# Editing an antibody Fv against the head-tail joining protein

Target, the head-tail joining protein: MTTQKPNNTNDRLTQRELIDKAFTYLNAFKRHRALAHIKRNERDYEKANYHEMRAYQTFDSLELSLRAIQRGQRDLDGGDE

Starting Fv, numbered sequentially along each chain: VH: EVQLQESGPSLVKPSQTLSLTCSVTGDSLYRGFWSWIRKFPGNKLEYMGYISFAGNTFYHPSLKSRISITRDTSKNQYYLQLNSVTTEDTATYYCASFRLAVWGAGTTVTVSS VL: DIVLTQSPATLSVTPGDSVSLSCRASQSVSIYLHWYQQKSHESPRLLIKYEFLLLSGIPSRFSGSGSGTDFTLSINSVETEDFGMYFCQQSFNGLLTFGGGTKLEIK

Here is the predicted structure of the unmutated complex.
Amino acid sequence: MTTQKPNNTNDRLTQRELIDKAFTYLNAFKRHRALAHIKRNERDYEKANYHEMRAYQTFDSLELSLRAIQRGQRDLDGGDE
Amino acid sequence: EVQLQESGPSLVKPSQTLSLTCSVTGDSLYRGFWSWIRKFPGNKLEYMGYISFAGNTFYHPSLKSRISITRDTSKNQYYLQLNSVTTEDTATYYCASFRLAVWGAGTTVTVSS
Amino acid sequence: DIVLTQSPATLSVTPGDSVSLSCRASQSVSIYLHWYQQKSHESPRLLIKYEFLLLSGIPSRFSGSGSGTDFTLSINSVETEDFGMYFCQQSFNGLLTFGGGTKLEIK
């Protein structure tokens, strides 16, 4: 299994898969923020900067996943006009 | 809406320092990461570096001895300084948000005698 | 450095064709692979982040796939406004790098 992409019959993620990704990103965001703080207190600025960047990226991924879930909910509700 | 705009000289002589300013409107430099990217003749893009919301910087290793990225949060501007330029530094320079979803229009800098 | 190799360098097609653009990384970049379009005299435009997440306002004919080291940007039924340069970009480590680009041009 070399891919993290869920099984797709139409190259689109299911709502369940998007929700799972969103929680994964949230947990990673929390972890990286904590590690950035810890590494900065240890004056390991290279690792602190790495975790700072990763926290930002995981938050960005979370936002995009939430937007995709929102679109999927409208589709399930019969589609807004 | 976030907008970025580059400003600075279009011509710099070899061995001099290239200095560019990025003015940001619609968002604060206390959020996210703010980047400099350049595009060489021949359509090659190089990520030069960033400055984070906390003021921490990262620089491309090939530029690390010559590059400085700084900011002035009161003006909501961040800056590129590239020392000891050569003709190989001729490029279009862009500032961009870290998401790279919002880019400036770019400014072409020619390094020539 | 993580090297991103895009192929083909140039792809000549007729509007209506479906195409796939390849980006291969010299080592795994996990999910941290993004796709940009740049038309002549314009700034790069972000199309897809994190392998497959389509940005708001980008036409649904664009899609991304792959993971790890092998990534594909697909355009289903190319339109005339789609011609231009396409770049992949990785953000896996602190050294962010771009691929060399694929030029999509009209046949």

All structures and binding outcomes here were computed, not measured.

## Heavy F33Y and F53N

Heavy F33 lay against target E52, M53 and Y56, and heavy F53 against E52. After F33Y and F53N, the binder was predicted to hold the target about as tightly as the parent, the best design so far. The pose shifted: Y33 hydrogen-bonded to the M53 backbone, perhaps offsetting N53's loss of contact. Neither edit was kept.

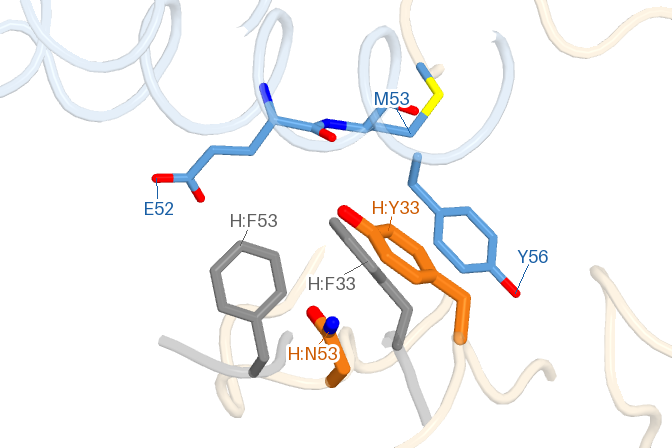
Heavy F33Y and F53N near target E52, M53 and Y56, with old side chains gray, new ones orange and target residues blue. The close-ups each come from a single predicted structure, whose polar contacts are dashed; some don't hold up in repeat predictions, and the text doesn't count them.

## Heavy G32S and F33K

Heavy G32 grazed target Y56, beside the contacts of F33. On this prediction, G32S with F33K would weaken binding. No reliable pose emerged, and the parent stayed. Lysine may have been a poor substitute for a ring against M53 and Y56.

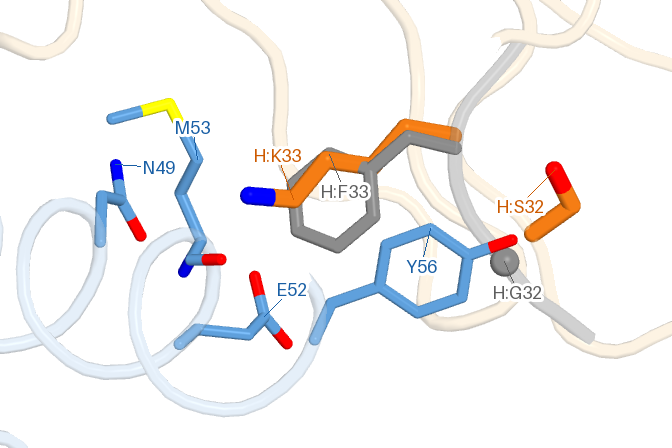
Heavy G32S and F33K, overlaid on the parent's pose, near target E52, M53 and Y56.

## Heavy G32Y and A54S, light L96W

Heavy G32 and A54 only brushed target Y56 and E52, respectively, and light L96 had no stable contact. Engineered into the parent, G32Y, A54S and L96W greatly tightened predicted binding, and all were carried forward.

S54 hydrogen-bonded to E52 and W96 packed against M53, while Y32 still only brushed Y56. Heavy F33 gained a backbone hydrogen bond to Y56, and heavy R99 reached F59. The added hydroxyl and larger ring plausibly helped, though no edit was tested alone.

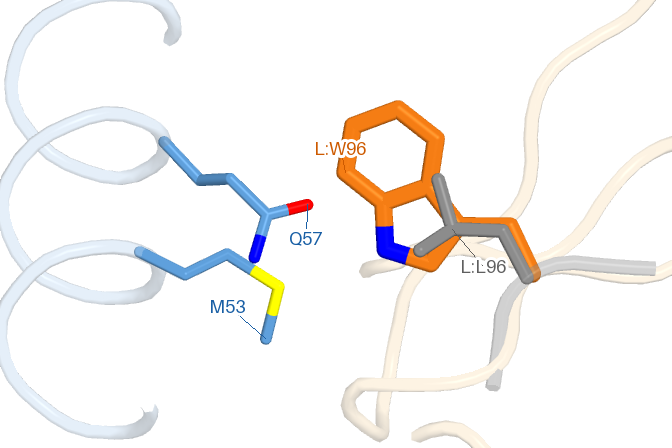
Light L96W near target M53 and Q57.

## Heavy F33Y and R99K

Heavy F33 contacted target M53 and Y56; heavy R99 lay against Y56, F59 and D60 and formed salt bridges with D60 and E63. After F33Y and R99K, the modelled binder held on about as tightly as the parent, which stayed. Contact with F59 and the backbone bond to Y56 disappeared, but ring packing and both salt bridges survived, apparently enough to preserve the fit.

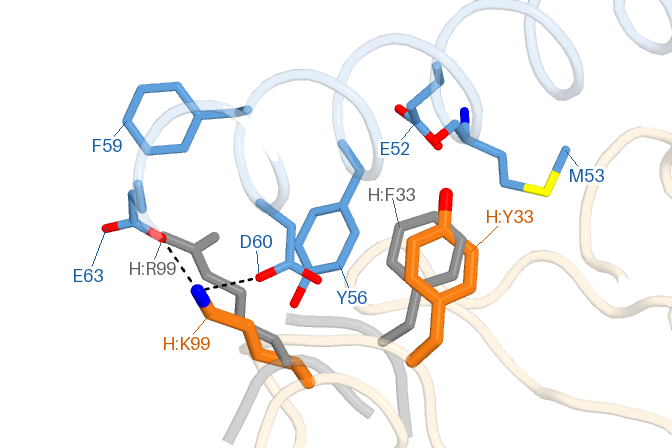
Heavy F33Y and R99K near target M53, Y56, D60 and E63.

## Light S91R and G94E

Light S91 hydrogen-bonded to target R54 and Q57, and light G94 skimmed M53. S91R with G94E was predicted to make binding far weaker, and both were dropped. The pose was uncertain. Arginine may have crowded a space suited to serine, or glutamate may have sat poorly beside nonpolar M53.

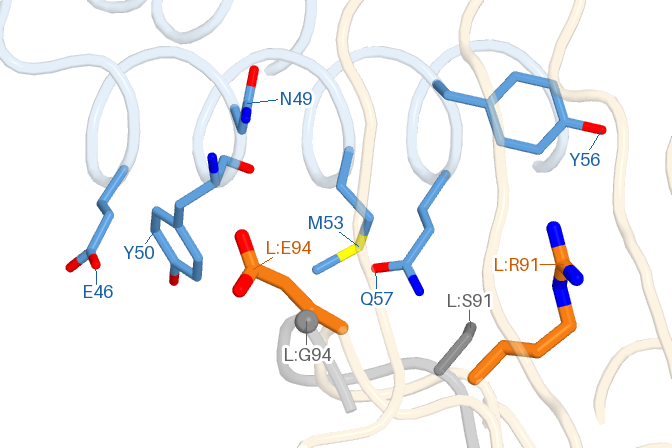
Light S91R and G94E near target Y50, M53 and Q57.

## Heavy S54M and R99K, light Y32R

Heavy S54 bonded to target E52, heavy R99 paired with D60 and E63, and light Y32 rested on R54 and Q57. Together, S54M, R99K and Y32R greatly loosened predicted binding, left no dependable pose and were discarded. Since R99K had been tolerated earlier, the likelier causes were the lost serine hydroxyl or a positive charge placed beside R54.

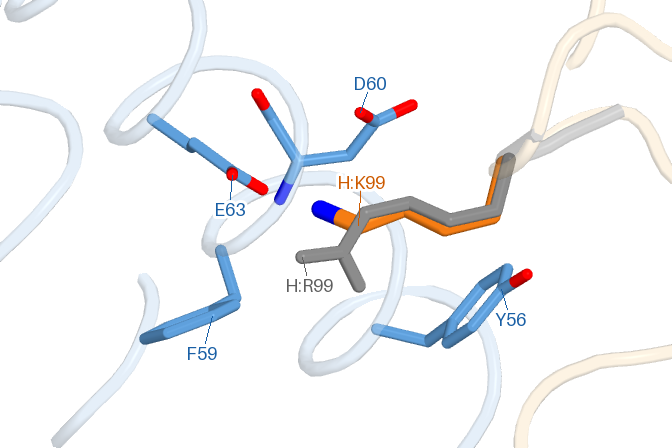
Heavy R99K, overlaid on the parent's pose, near target Y56, F59, D60 and E63.

## Heavy F33W, light Y32W

Heavy F33 covered target M53 and Y56, and light Y32 covered R54 and Q57. After F33W and Y32W, the binder was expected to hold on more loosely than the parent, which was retained. The tryptophans kept those contacts and added E52 and T58, respectively, so the contacts did not explain the decline.

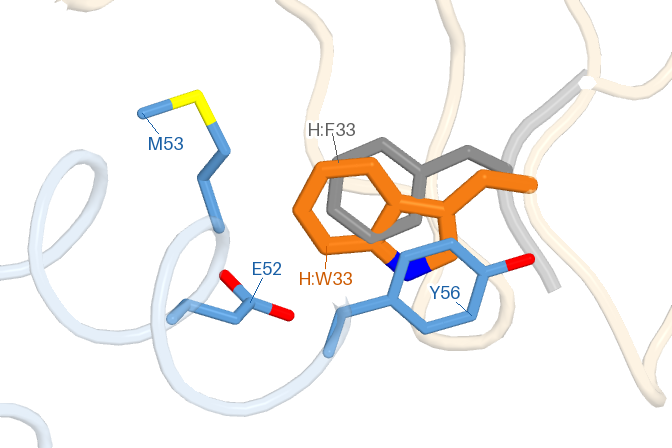
Heavy F33W near target E52, M53 and Y56.

## Light Y32N and S91I

Light Y32 and S91 both engaged target R54 and Q57. On this prediction, Y32N with S91I would weaken binding greatly, so the parent stayed. N32 hydrogen-bonded to R54 and I91 met M53, but neither held Q57. Light W96 left M53, and light F92 and heavy F33 lost backbone bonds, suggesting that the disruption spread.

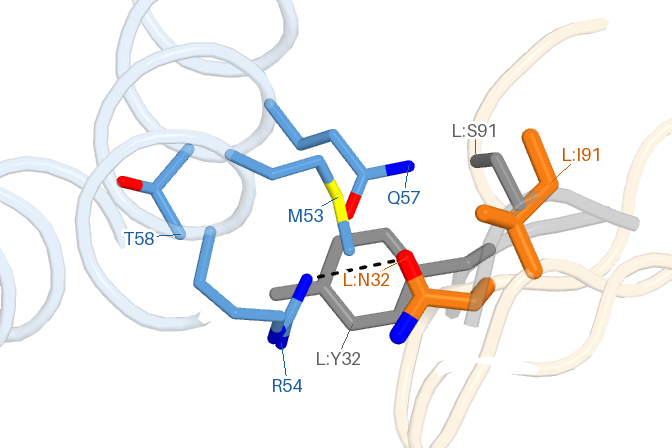
Light Y32N and S91I near target M53, R54 and Q57.

## Light Y32I and F92M

Light Y32 packed against target R54 and Q57, and the light F92 backbone bonded to R54. Introduced into the parent, Y32I and F92M sharply loosened predicted binding and were rejected. I32 scarcely reached the target, M92 lost steady contact, and light S91 and heavy F33 each lost a backbone bond. The rings may have helped position the neighbouring backbone.

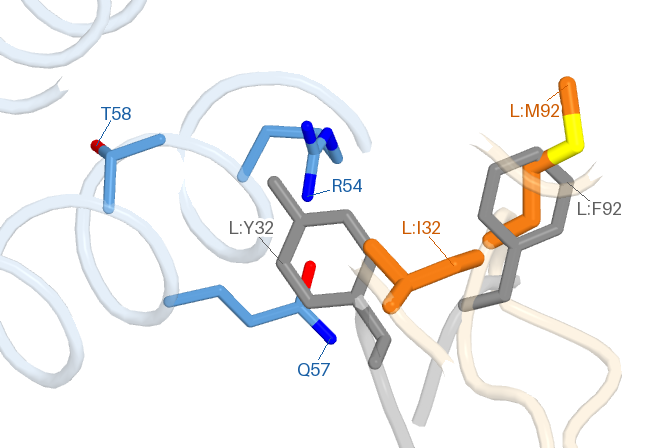
Light Y32I and F92M near target R54, Q57 and T58.

## Heavy F53H, light Y50H

Heavy F53 now leaned on target Y56. Light Y50 spanned Q57, D60, S61 and L64, hydrogen-bonding to D60 and the Q57 backbone. After F53H and Y50H, the modelled binder held on far more loosely than the parent, and neither edit was kept. H53 retained Y56 and added E52, whereas H50 engaged only S61, making the loss of tyrosine's reach the likelier cause.

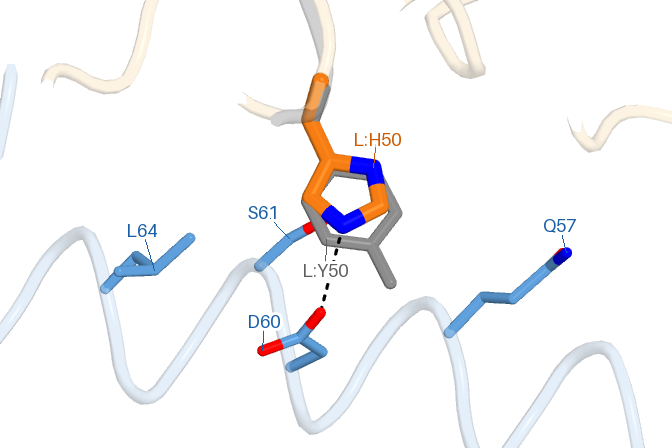
Light Y50H near target Q57, D60, S61 and L64.

## Light I31E and G94F

Light I31 packed against target Y25, and light G94 barely met M53. I31E with G94F was predicted to strengthen binding, and this mutant became the parent. F94 lay against target N49, Y50 and M53, while E31 only grazed Y25. The new aromatic packing probably outweighed hydrogen bonds lost by heavy N56 and light Y50 and S91.

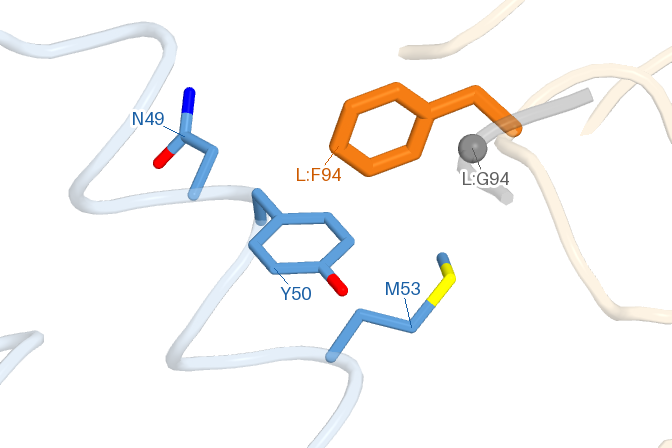
Light G94F near target N49, Y50 and M53.

## Heavy Y50V, light Y50L

Heavy Y50 rested on target M53, and light Y50 still spanned Q57, D60, S61 and L64. Engineered into the parent, heavy Y50V and light Y50L greatly loosened computed binding and were dropped. No convincing pose was found. The smaller aliphatic side chains presumably covered less surface, and leucine could not hydrogen-bond to D60.

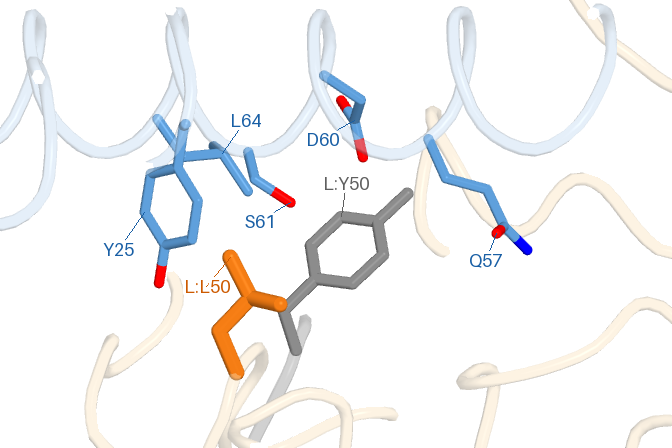
Light Y50L near target Q57, D60, S61 and L64.

## Heavy F33I, light Y32L and F94V

Heavy F33 contacted target M53 and Y56, light Y32 contacted R54 and Q57, and light F94 contacted N49, Y50 and M53. After F33I, Y32L and F94V, the predicted hold was far looser than that of the parent, which stayed.

In a shifted pose, I33 kept its contacts, but L32 retained only R54 and V94 only target Y50. New polar contacts from light E31 and heavy N56 apparently could not replace the lost packing.

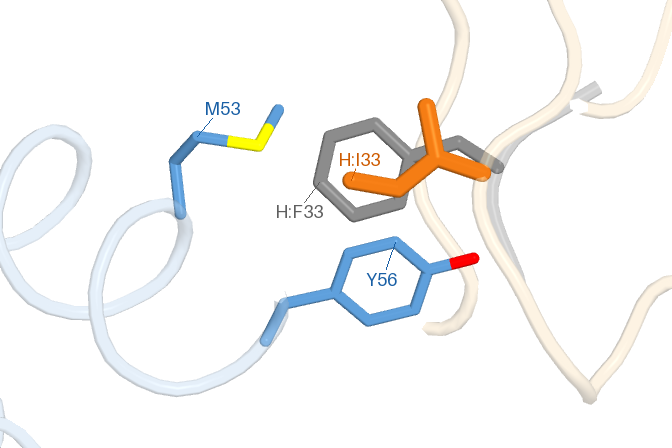
Heavy F33I near target M53 and Y56.

## Heavy F58L and R99H

Heavy F58 had no persistent contact, while heavy R99 formed salt bridges with target D60 and E63. On this prediction, F58L with R99H would make binding weaker, and both were set aside. L58 stayed out of contact. H99 touched D60 and hydrogen-bonded to E63 but formed neither salt bridge, a likely cost of its shorter, mostly neutral side chain.

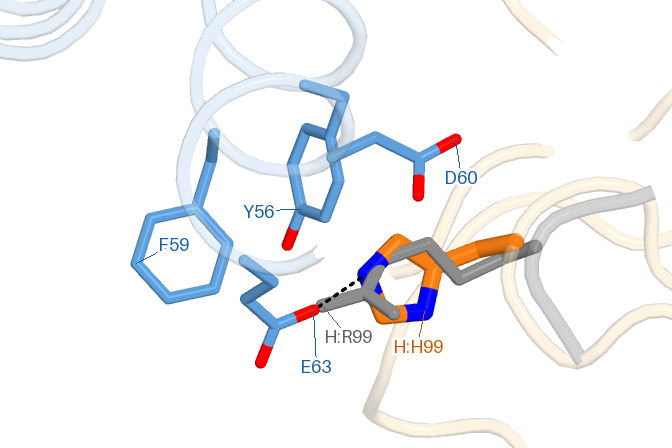
Heavy R99H near target Y56, F59, D60 and E63.

## Heavy F58Y, light E51T

Neither heavy F58 nor light E51 touched the target steadily. Built into the parent, F58Y and E51T tightened predicted binding and were carried forward. Y58 only brushed target N49 and T51 made no stable contact, but light E31 gained a salt bridge with K21 and light F52 packed against L13. The benefit may therefore have been indirect.

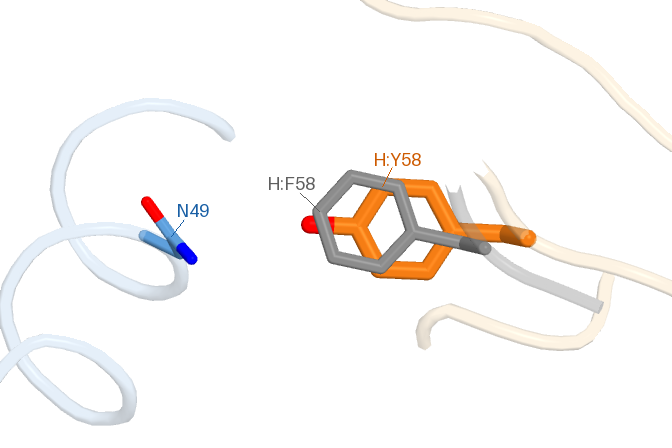
Heavy F58Y near target N49.

## Light Y50Q and L53H

Light Y50 covered target Q57, D60, S61 and L64, and light L53 covered Y25, S61, L64 and S65. After Y50Q and L53H, the binder was predicted to hold on far more loosely than the parent, which was retained.

The pose moved: Q50 kept only S61 and L64, H53 kept only L64, and light Y32 left R54 and Q57. The polar replacements seemingly fitted this surface poorly, despite some new heavy-chain contacts.

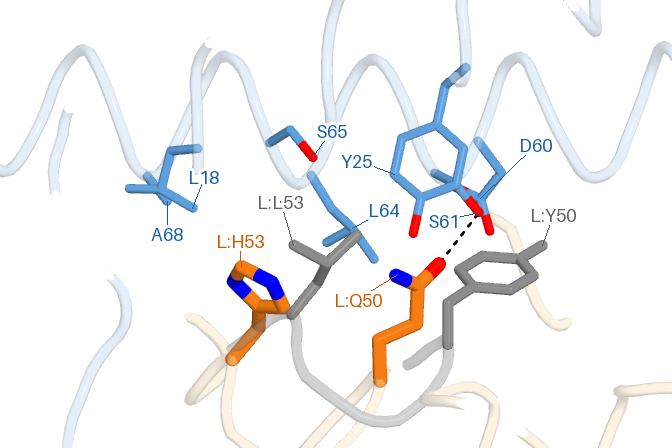
Light Y50Q and L53H near target Y25, D60, S61, L64 and S65.

## Heavy Y32M and N56S

Heavy Y32 skimmed target Y56, and heavy N56 hydrogen-bonded to N49. Y32M with N56S was predicted to make binding far weaker, and neither was kept. Both positions lost contact, and other contacts rearranged. Serine may have been too short to reach N49, or the tyrosine may have supported its loop.

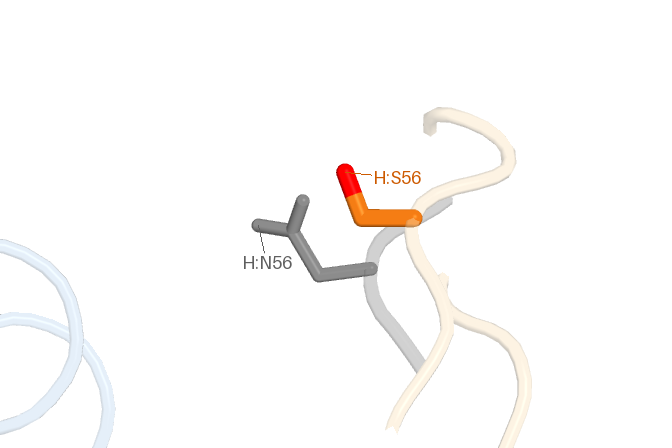
Heavy N56S, with the parent overlaid on the mutant's pose and no target residue close enough to draw.

## The resulting design

The best design carried heavy G32Y, A54S and F58Y with light I31E, E51T, G94F and L96W. It had a confidently modelled interface and was predicted to bind far more tightly than the starting Fv.

Final sequence: VH: EVQLQESGPSLVKPSQTLSLTCSVTGDSLYRYFWSWIRKFPGNKLEYMGYISFSGNTYYHPSLKSRISITRDTSKNQYYLQLNSVTTEDTATYYCASFRLAVWGAGTTVTVSS VL: DIVLTQSPATLSVTPGDSVSLSCRASQSVSEYLHWYQQKSHESPRLLIKYTFLLLSGIPSRFSGSGSGTDFTLSINSVETEDFGMYFCQQSFNFLWTFGGGTKLEIK

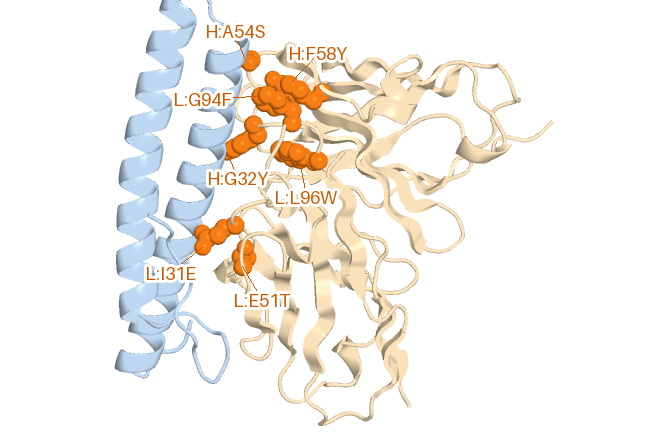
The final complex, with the target pale blue, the binder pale orange and side chains differing from the start as orange spheres.

## What this target wants from a binder

The predictions favored aromatic packing along the target helix from N49 to L64. Heavy F33 and Y50 and light F94 and W96 surrounded target M53, light Y32 covered R54 and Q57, and light Y50 bonded to D60, with nonpolar light L53 alongside on L64. Heavy 33 tolerated tyrosine, but every mutant replacing light Y32 or Y50 fared worse.

They also favored matched polar partners: arginine or lysine at heavy 99 for target D60 and E63, serine at heavy 54 for E52, asparagine at heavy 56 for N49, and a small serine at light 91 for Q57. Light K49 and E31 supplied salt bridges to D60 and K21.

The changes to avoid, on these predictions, were exchanging the central rings for aliphatic or charged side chains, enlarging light 91 and removing the charge at heavy 99. Extra bulk was no guarantee, as the double-tryptophan mutant showed. Because every mutant combined edits, these single-position preferences remained inferences.